Designing an antibody Fv against a 2'-5' RNA ligase

The target is a 2'-5' RNA ligase from Eubacteriales, possibly a single domain of it: MYLISLYFDEKIEKTIQQLIDKVAEKSGNKYMIEGRVPPHITISAFETEEESKVINVIDKVMREIKRGTLNWVSIGVFKKQVIFLMPVLNEYLNNLSFLINDSLLSVSDITFNKFYMPMQWVPHTTIGKKLSEEEMIIAFKTLQNNFKMFSGQVTKIGLAKTNPYEEIKVWIL

The starting Fv, numbered sequentially along its heavy (H:) and light (L:) chains, is: VH: EVKLVESGEGLVKPGGSLKLSCAASGFTFSSAEMSWVRQTPEKRLDWVAYIWPYVDFKYYADTVKGRFTISRDNARNTLYLQMSSLKSEDTAMYYCTRLERVGMSKWFSVWGTGTTVTVSS VL: DIVMTQSQKFMSTSVGDRVSVTCKASQNIRSYLAWYQQKSGQSPKVVIYSASTRYSGVPDRFTGSGSGTDFTLTISNVQSEDLAEYFCHQEISLDQTFGGGTKLEIK

Here is the predicted structure of the unmutated complex.
């Protein structure tokens, strides 16, 4: 599976990584730190055999994409396995979601993951994943005690593969 | 009634500049995806530029990139096309368009009446 | 860029006939195709989107078909008001492109 993800300025990257590390320490679940994936927001997820076409398509739109500010305001969960920080879905994120997914549509064999499509997407920065029920309780308490709202800039966009994680290309904004 | 009315027609020499305006009414302009499409004297339709709602994300045809600027004034319900370094190939009828979408499908659902740009020595 | 080709520039027909306007894409565009009608002295109007879905108010005699690279707009029981130029338009790429047009005339 391919992901297009947003990455942040150093201060926010460090702030989020510290929360990830604390949750791993307190819960004993090391899934998030073993992959060595930087803090991010995924804005598109898809399957394709045409990786080079994806790169070409995103290259064409990168001149139009600027840095923007995000505000992380809430703790959220997906089912009982994933805990995350939730940014405000502001106009910047909403427009990025449309622009990136619209541009990828021309990749002829592309199959989108519907949970990252515009208007169905819940923007999030994962702090813990593959948590047991007990690990989720610990993770939530850890974030409840350590999370304060913060703001930061999107400074990079990246294309990666998953399973295993491999960075394919990064665009600096 | 949804309505788009272009203005700013002109005769301009190569290398010159011209600004087109499009007055929109009958819909929530600030939430609309908008575009400029031109029709050459040979009747060929060329997409020119695209602007997303809410924030001014913009995308241009390669033939006009760096020379044309699309913009919007949501308070005045007005779309603009600033043209510079004009070439004879830019001679066309320019249409303001509103897009409509269902999922990932988009089309030009409303077209203005058009305004003529002529680039000639 | 995706090249859209309408091989017939002109087509002659009679009222009551069945006519088909063809459009070919240079690559697979799935069903991301629209058809526009332009009458003399008027702006284009959308007739079909998503290859086969009729836009609101378009008569049932207009049908769109095809997927991938080969598309057809069929007008059954042609009426005098259907005399226009017809353009296909791919909507799969941000770099949107149109066919060259097919002018429908009565003989």
């Amino acid at each position: 599976m391919y992901l297009i993800s947003l990455y942040f300025d150093e201060k926010i990257e460090k702030t989020i990584q510290q929360l990830i590390d604390k949750v791993a320490e307190k819960s004993g679940n090391k899934y998030m730190i073993e992959g060595r994936v930087p803090p991010h927001i995924t804005i598109s997820a898809f399957e394709t055999e045409e990786e080079s076409k994806v790169i070409n398509v995103i290259d064409k739109v990168m001149r139009e994409i600027k840095r923007g500010t995000l505000n992380w305001v809430s703790i959220g969960v997906f089912k009982k396995q994933v805990i995350f920080l939730m940014p405000v879905l502001n106009e910047y994120l909403n427009n990025l979601s449309f622009l990136i997914n619209d541009s990828l549509l021309s990749v002829s064999d592309i199959t989108f993951n519907k949970f990252y499509m515009p208007m169905q997407w819940v923007p999030h920065t994962t702090i813990g994943k593959k948590l047991s029920e007990e690990e989720m309780i610990i993770a939530f308490k850890t974030l409840q005690n350590n999370f304060k709202m913060f703001s930061g800039q999107v400074t990079k966009i990246g294309l990666a593969k998953t399973n295993p994680y491999e960075e394919i290309k990064v665009w600096i904004l | 009634e949804v309505k788009l009315v272009e203005s700013g027609e002109g005769l301009v020499k190569p290398g010159g500049s011209l600004k087109l305006s499009c007055a929109a009414s009958g819909f929530t302009f600030s939430s609309a995806e908008m575009s400029w499409v031109r029709q050459t004297p040979e009747k060929r339709l060329d997409w020119v530029a695209y602007i997303w709602p809410y924030v001014d994300f913009k995308y241009y045809a390669d033939t006009v990139k760096g020379r044309f600027t699309i913009s919007r004034d949501n308070a005045r319900n007005t779309l603009y096309l600033q043209m510079s370094s004009l070439k004879s190939e830019d001679t066309a009828m320019y249409y303001c368009t509103r897009l409509e979408r269902v999922g990932m499908s988009k089309w030009f659902s409303v077209w203005g009446t058009g305004t003529t740009v002529t680039v000639s020595s | 860029d995706i090249v859209m080709t309408q091989s017939q520039k002109f087509m002659s027909t009679s009222v009551g006939d069945r006519v088909s306007v063809t459009c070919k894409a240079s690559q697979n565009i799935r069903s991301y195709l629209a058809w526009y009608q332009q009458k003399s002295g008027q702006s284009p109007k959308v007739v079909i989107y998503s290859a086969s879905t009729r836009y609101s108010g378009v008569p049932d005699r207009f049908t769109g078909s095809g997927s991938g690279t080969d598309f057809t707009l069929t007008i059954s029981n042609v009426q005098s008001e259907d005399l226009a130029e017809y353009f296909c338009h791919q909507e799969i790429s941000l770099d949107q492109t149109f066919g060259g047009g097919t002018k429908l005339e009565i003989k």

All structures and effects described here come from computation, not from experiment.

1. What does L:Ile92→Phe + L:Ser93→His do in CDR-L3? Predicted affinity decreases sharply. In the starting design, L:Ile92 rests against the target's Leu105 and Ser106 and shares a backbone hydrogen bond with Ser106, which L:Ser93 only grazes. The candidate cannot be placed reliably on the target. Two neighbouring rings may crowd this spot, but their effects cannot be separated.

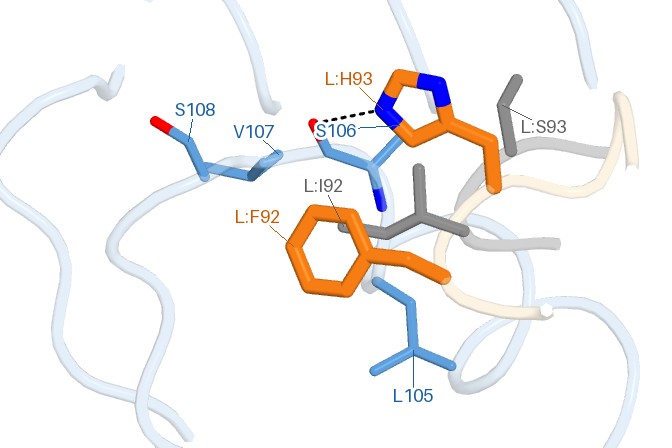
L:Ile92→Phe + L:Ser93→His near the target's Leu105, Ser106, Val107 and Ser108, with old side chains gray, new ones orange and target residues blue. Throughout, dashed lines are the polar contacts of just the one model drawn; only those that persist from model to model count as bonds in the text.

2. How does L:Tyr32→Ser fare in CDR-L1? The predicted effect is negative. The tyrosine ring lies against the target's Leu105, whereas the short serine makes no lasting contact. CDR-H2 also shifts, gaining some packing but losing the backbone hydrogen bond from H:Pro53 to the target's Asn95. Uncovering the hydrophobic leucine may be part of the cost.

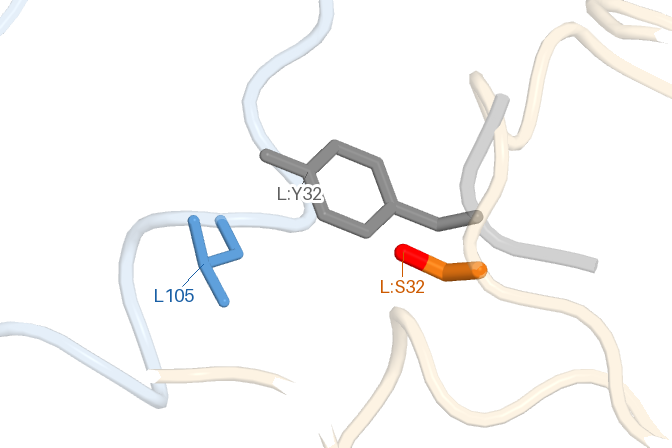
L:Tyr32→Ser beside the target's Leu105.

3. Does a negative charge in CDR-L3, from L:Ser93→Asp, make a difference? Predicted affinity stays about the same. Like serine, aspartate only brushes the target's Ser106, suggesting that this side chain matters little. L:Ile92 loses its backbone hydrogen bond to Ser106 and H:Phe57 leaves the target's Leu96, at no evident cost. The starting design is kept.

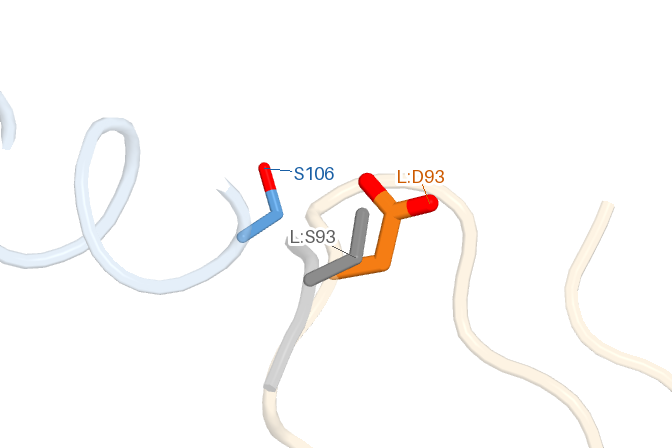
L:Ser93→Asp beside the target's Ser106.

4. What happens with L:Tyr32→Met? The predicted effect is strongly negative. Methionine is hydrophobic and might seem a reasonable partner for the target's Leu105, yet the model finds no convincing arrangement of the complex. Hydrophobicity alone does not appear to replace the tyrosine.

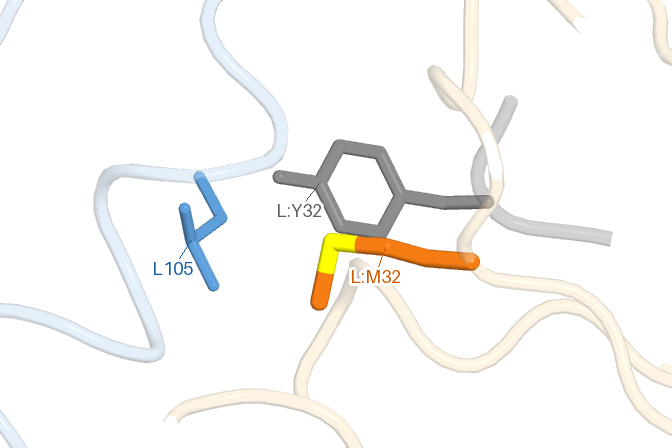
L:Tyr32→Met beside the target's Leu105.

5. And L:Tyr32→Asn, at the same position? The predicted effect is roughly neutral, and the starting design stays. Asparagine keeps only a faint contact with the target's Leu105. CDR-H2 shifts much as it does with serine, and H:Phe57 picks up the target's Val61. A ring is therefore not essential, though the contacts do not clearly explain why asparagine is tolerated when serine and methionine are not.

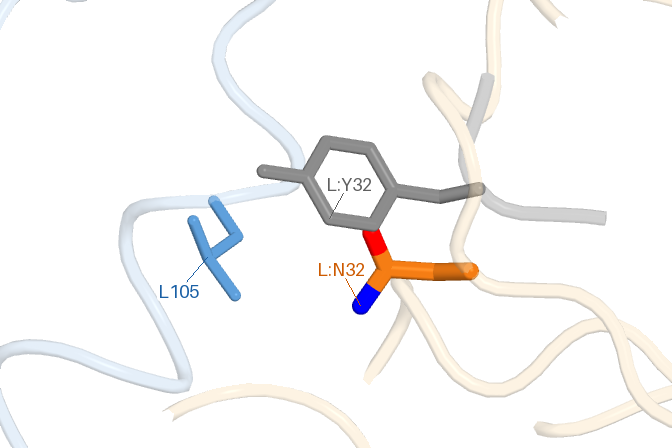
L:Tyr32→Asn beside the target's Leu105.

6. What comes of H:Met104→Phe + L:Ser93→Thr, in CDR-H3 and CDR-L3? Predicted affinity decreases. Phenylalanine keeps methionine's contacts with the target's Asn101, Asp102, Leu105 and Met117 and adds Pro118, while threonine remains marginal at Ser106. Elsewhere, H:Trp52 replaces H:Pro53 as hydrogen-bond partner of the target's Asn95, and L:Asp95 loses its salt bridge to the target's Lys60. The rigid ring may fit less comfortably than flexible methionine, but neither substitution is tested alone.

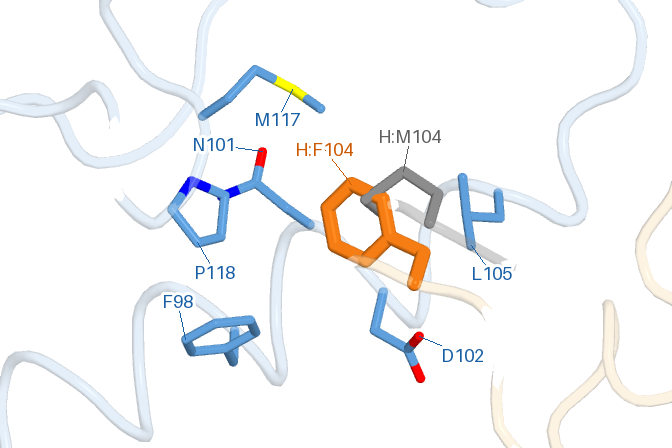
H:Met104→Phe among the target's Phe98, Asn101, Asp102, Leu105, Met117 and Pro118.

7. How does the design respond to H:Tyr59→Phe + L:Leu94→Ala, in CDR-H2 and CDR-L3? The predicted effect is large and negative. H:Tyr59 originally sits against the target's Val61, and L:Leu94 against its Asp102 and Ser103. With a hydroxyl gone from one and most of the side chain from the other, no dependable binding mode emerges. Shortening the leucine could leave a gap, although either substitution may be responsible.

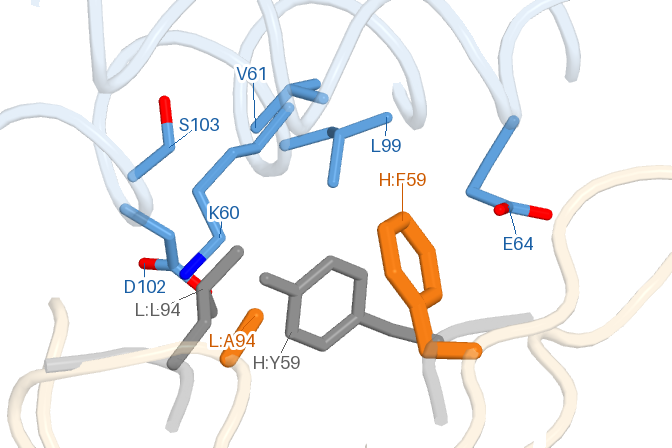
H:Tyr59→Phe + L:Leu94→Ala near the target's Lys60, Val61, Glu64, Leu99, Asp102 and Ser103.

8. What about H:Trp52→Val + H:Tyr54→Phe, both in CDR-H2? Predicted affinity increases, and this candidate becomes the best design so far. Tryptophan touched the target's Leu99, while the smaller valine meets Asn95; phenylalanine keeps tyrosine's contact with Glu91. H:Val55 trades the target's Glu91 for Leu96 and forms a backbone hydrogen bond with Lys66, against which H:Asp56 now rests. The H:Pro53 hydrogen bond is lost, as is the contact of H:Phe57 with the target's Tyr92. Less bulk may let the loop settle better, but the credit belongs to the pair.

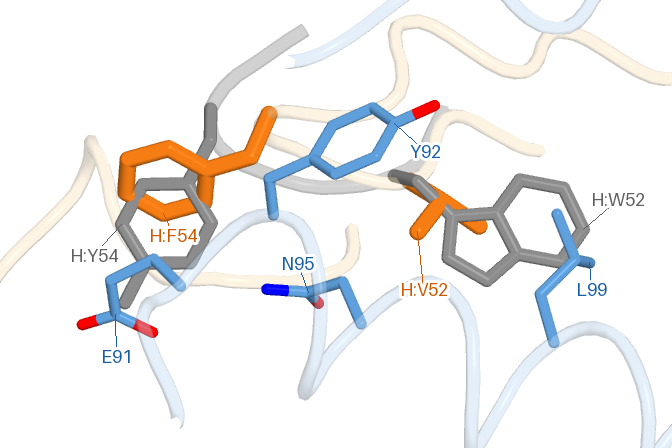
H:Trp52→Val + H:Tyr54→Phe near the target's Glu91, Tyr92, Asn95 and Leu99, with the old binder laid onto the new pose.

9. What follows from H:Gly103→Glu in CDR-H3? Predicted affinity decreases steeply. Glycine and glutamate both merely skim the target's Phe98, but the recently gained CDR-H2 contacts with the target's Lys66 and Leu96 disappear. The loop may need glycine's backbone freedom, or the added charge may be unwelcome in the region of the target's Asp102.

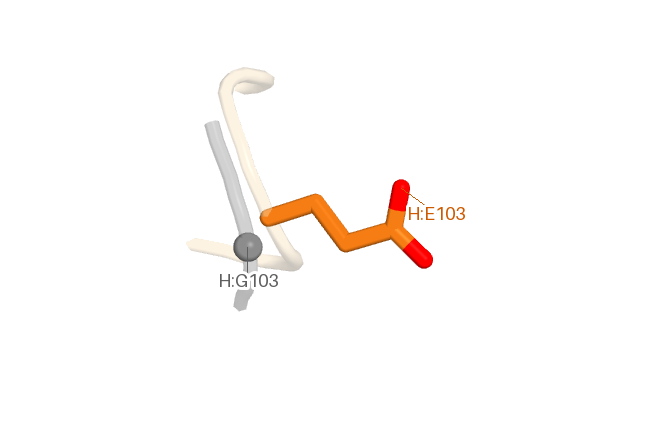
H:Gly103→Glu, with no target residue close enough to be drawn.

10. What is the effect of H:Glu33→Ile in CDR-H1? The predicted effect is positive, making this the best design so far. Glutamate places a negative charge near the target's Asp102. Isoleucine removes that charge and lies against the target's Phe98, a natural partner for a branched hydrocarbon. H:Pro53 recovers its hydrogen bond to the target's Asn95, H:Phe54 reaches Tyr92 and H:Val55 reaches Ile65, although H:Arg101 gives up its salt bridge to Asp102. Relieved repulsion and added packing probably both contribute.

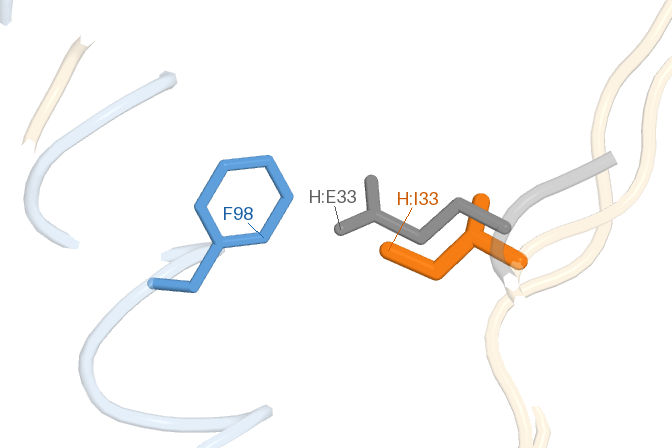
H:Glu33→Ile beside the target's Phe98.

11. Where does H:Val55→Ser + L:Ile92→Leu lead? To a large decrease in predicted affinity. In the best design so far, H:Val55 nestles among the target's Ile65, Tyr92, Asn95 and Leu96 and bonds to the Lys66 backbone, while L:Ile92 covers the target's Leu105. The candidate yields no trustworthy pose. A small polar serine seems ill suited to that mostly hydrophobic pocket, but the changed branching at L:92 could also matter.

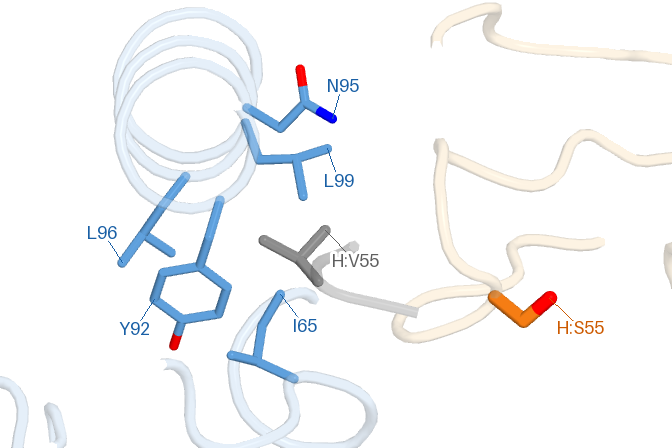
H:Val55→Ser near the target's Ile65, Tyr92, Asn95, Leu96 and Leu99, with the candidate laid onto the earlier design's pose.

12. How do H:Asp56→Tyr + L:Ile92→Phe play out? The predicted effect is heavily negative. Tyrosine still touches the target's Lys66 but lacks aspartate's complementary charge, and phenylalanine touches Ser106 as well as Leu105. Two hydrogen bonds vanish: H:Pro53 to the target's Asn95, and L:Arg30 to its Leu105 backbone. Every candidate that replaces L:Ile92 does badly, which suggests that its shape matters, though each carries a second substitution.

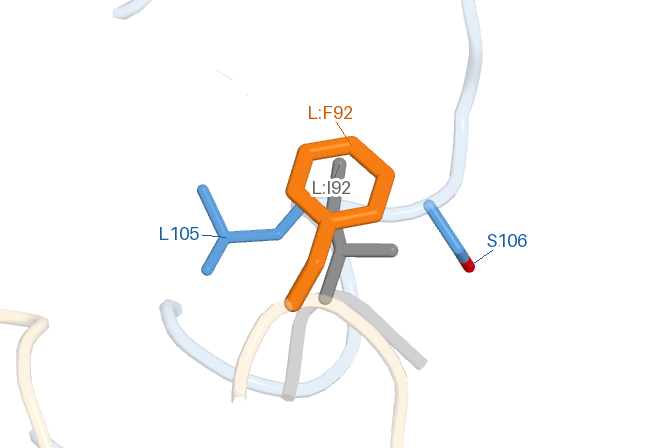
L:Ile92→Phe beside the target's Leu105 and Ser106.

13. What does H:Tyr59→His + L:Tyr32→Phe bring? Predicted affinity is essentially unchanged, and the pair is not carried forward. H:Tyr59 by now only grazes the target's Lys60, so little is lost when histidine makes no regular contact. Phenylalanine covers the target's Leu105 as tyrosine does, suggesting that the hydroxyl at L:32 is dispensable.

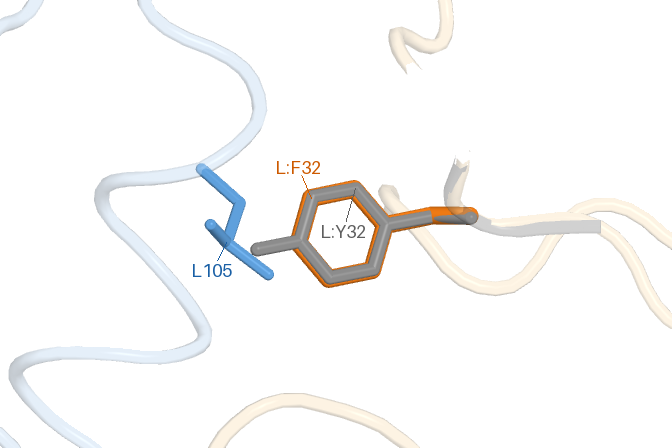
L:Tyr32→Phe beside the target's Leu105.

14. How does H:Tyr50→Ile + L:Ile29→Val, in CDR-H2 and CDR-L1, turn out? Predicted affinity increases, and both substitutions are kept. Neither position holds a steady contact with the target before or after, but L:Asp95 regains the salt bridge to the target's Lys60 seen in the starting design. The smaller side chains may adjust how the loops sit; direct contacts cannot explain the gain or assign it to either one.

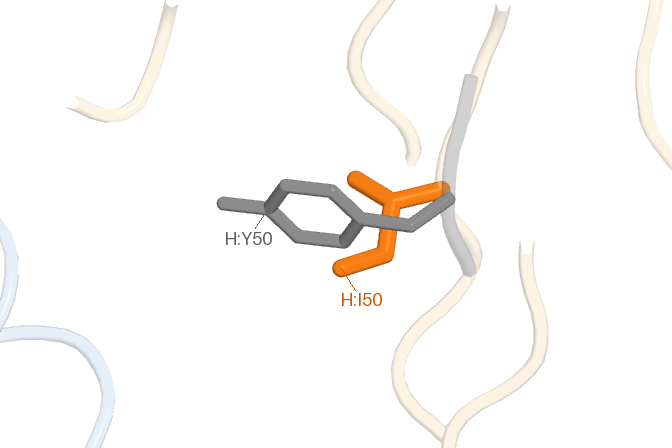
H:Tyr50→Ile, with no target residue close enough to be drawn.

Candidate 14 is the best design overall, with a confidently modelled interface and a predicted affinity far above the start. It carries H:Glu33→Ile + H:Tyr50→Ile + H:Trp52→Val + H:Tyr54→Phe + L:Ile29→Val.

Its sequence is: VH: EVKLVESGEGLVKPGGSLKLSCAASGFTFSSAIMSWVRQTPEKRLDWVAIIVPFVDFKYYADTVKGRFTISRDNARNTLYLQMSSLKSEDTAMYYCTRLERVGMSKWFSVWGTGTTVTVSS VL: DIVMTQSQKFMSTSVGDRVSVTCKASQNVRSYLAWYQQKSGQSPKVVIYSASTRYSGVPDRFTGSGSGTDFTLTISNVQSEDLAEYFCHQEISLDQTFGGGTKLEIK

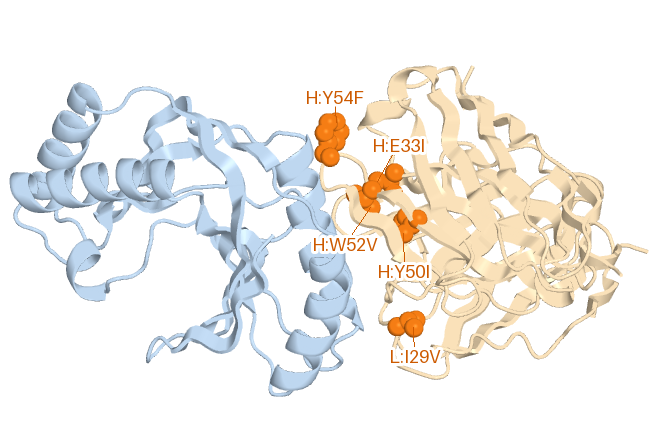
The whole final complex, with the target pale blue, the binder pale orange and side chains that differ from the start as orange spheres.

Against this target, the predictions favor hydrophobic cover of a largely helical surface. H:33 suits a branched, uncharged side chain on the target's Phe98. CDR-H2 does well with compact valine at H:52 paired with phenylalanine at H:54. H:Val55 fills the pocket by the target's Ile65, Tyr92 and Leu96, and H:Phe57 spans Val61, Glu64, Ile65 and Leu99. The target's Leu105 is surrounded by flexible H:Met104, branched L:Ile92 and L:32, where an aromatic ring serves and asparagine is tolerated. Smaller side chains at H:50 and L:29 help as a pair, apparently indirectly.

Polar contacts complete the modelled interface. H:Lys106 pairs with the target's Asp102 and L:Asp95 with its Lys60. Hydrogen bonds link H:Ser31 to the target's Glu91, H:Pro53 and H:Arg101 to Asn95, H:Val55 to the Lys66 backbone and L:Arg30 to the Leu105 backbone.

The predictions disfavor glutamate at H:33 or H:103, and serine or methionine at L:32. Less certainly, since these changes come only in pairs, they argue against shrinking H:Val55 or L:Leu94, replacing L:Ile92, or putting rings at H:56 or H:104.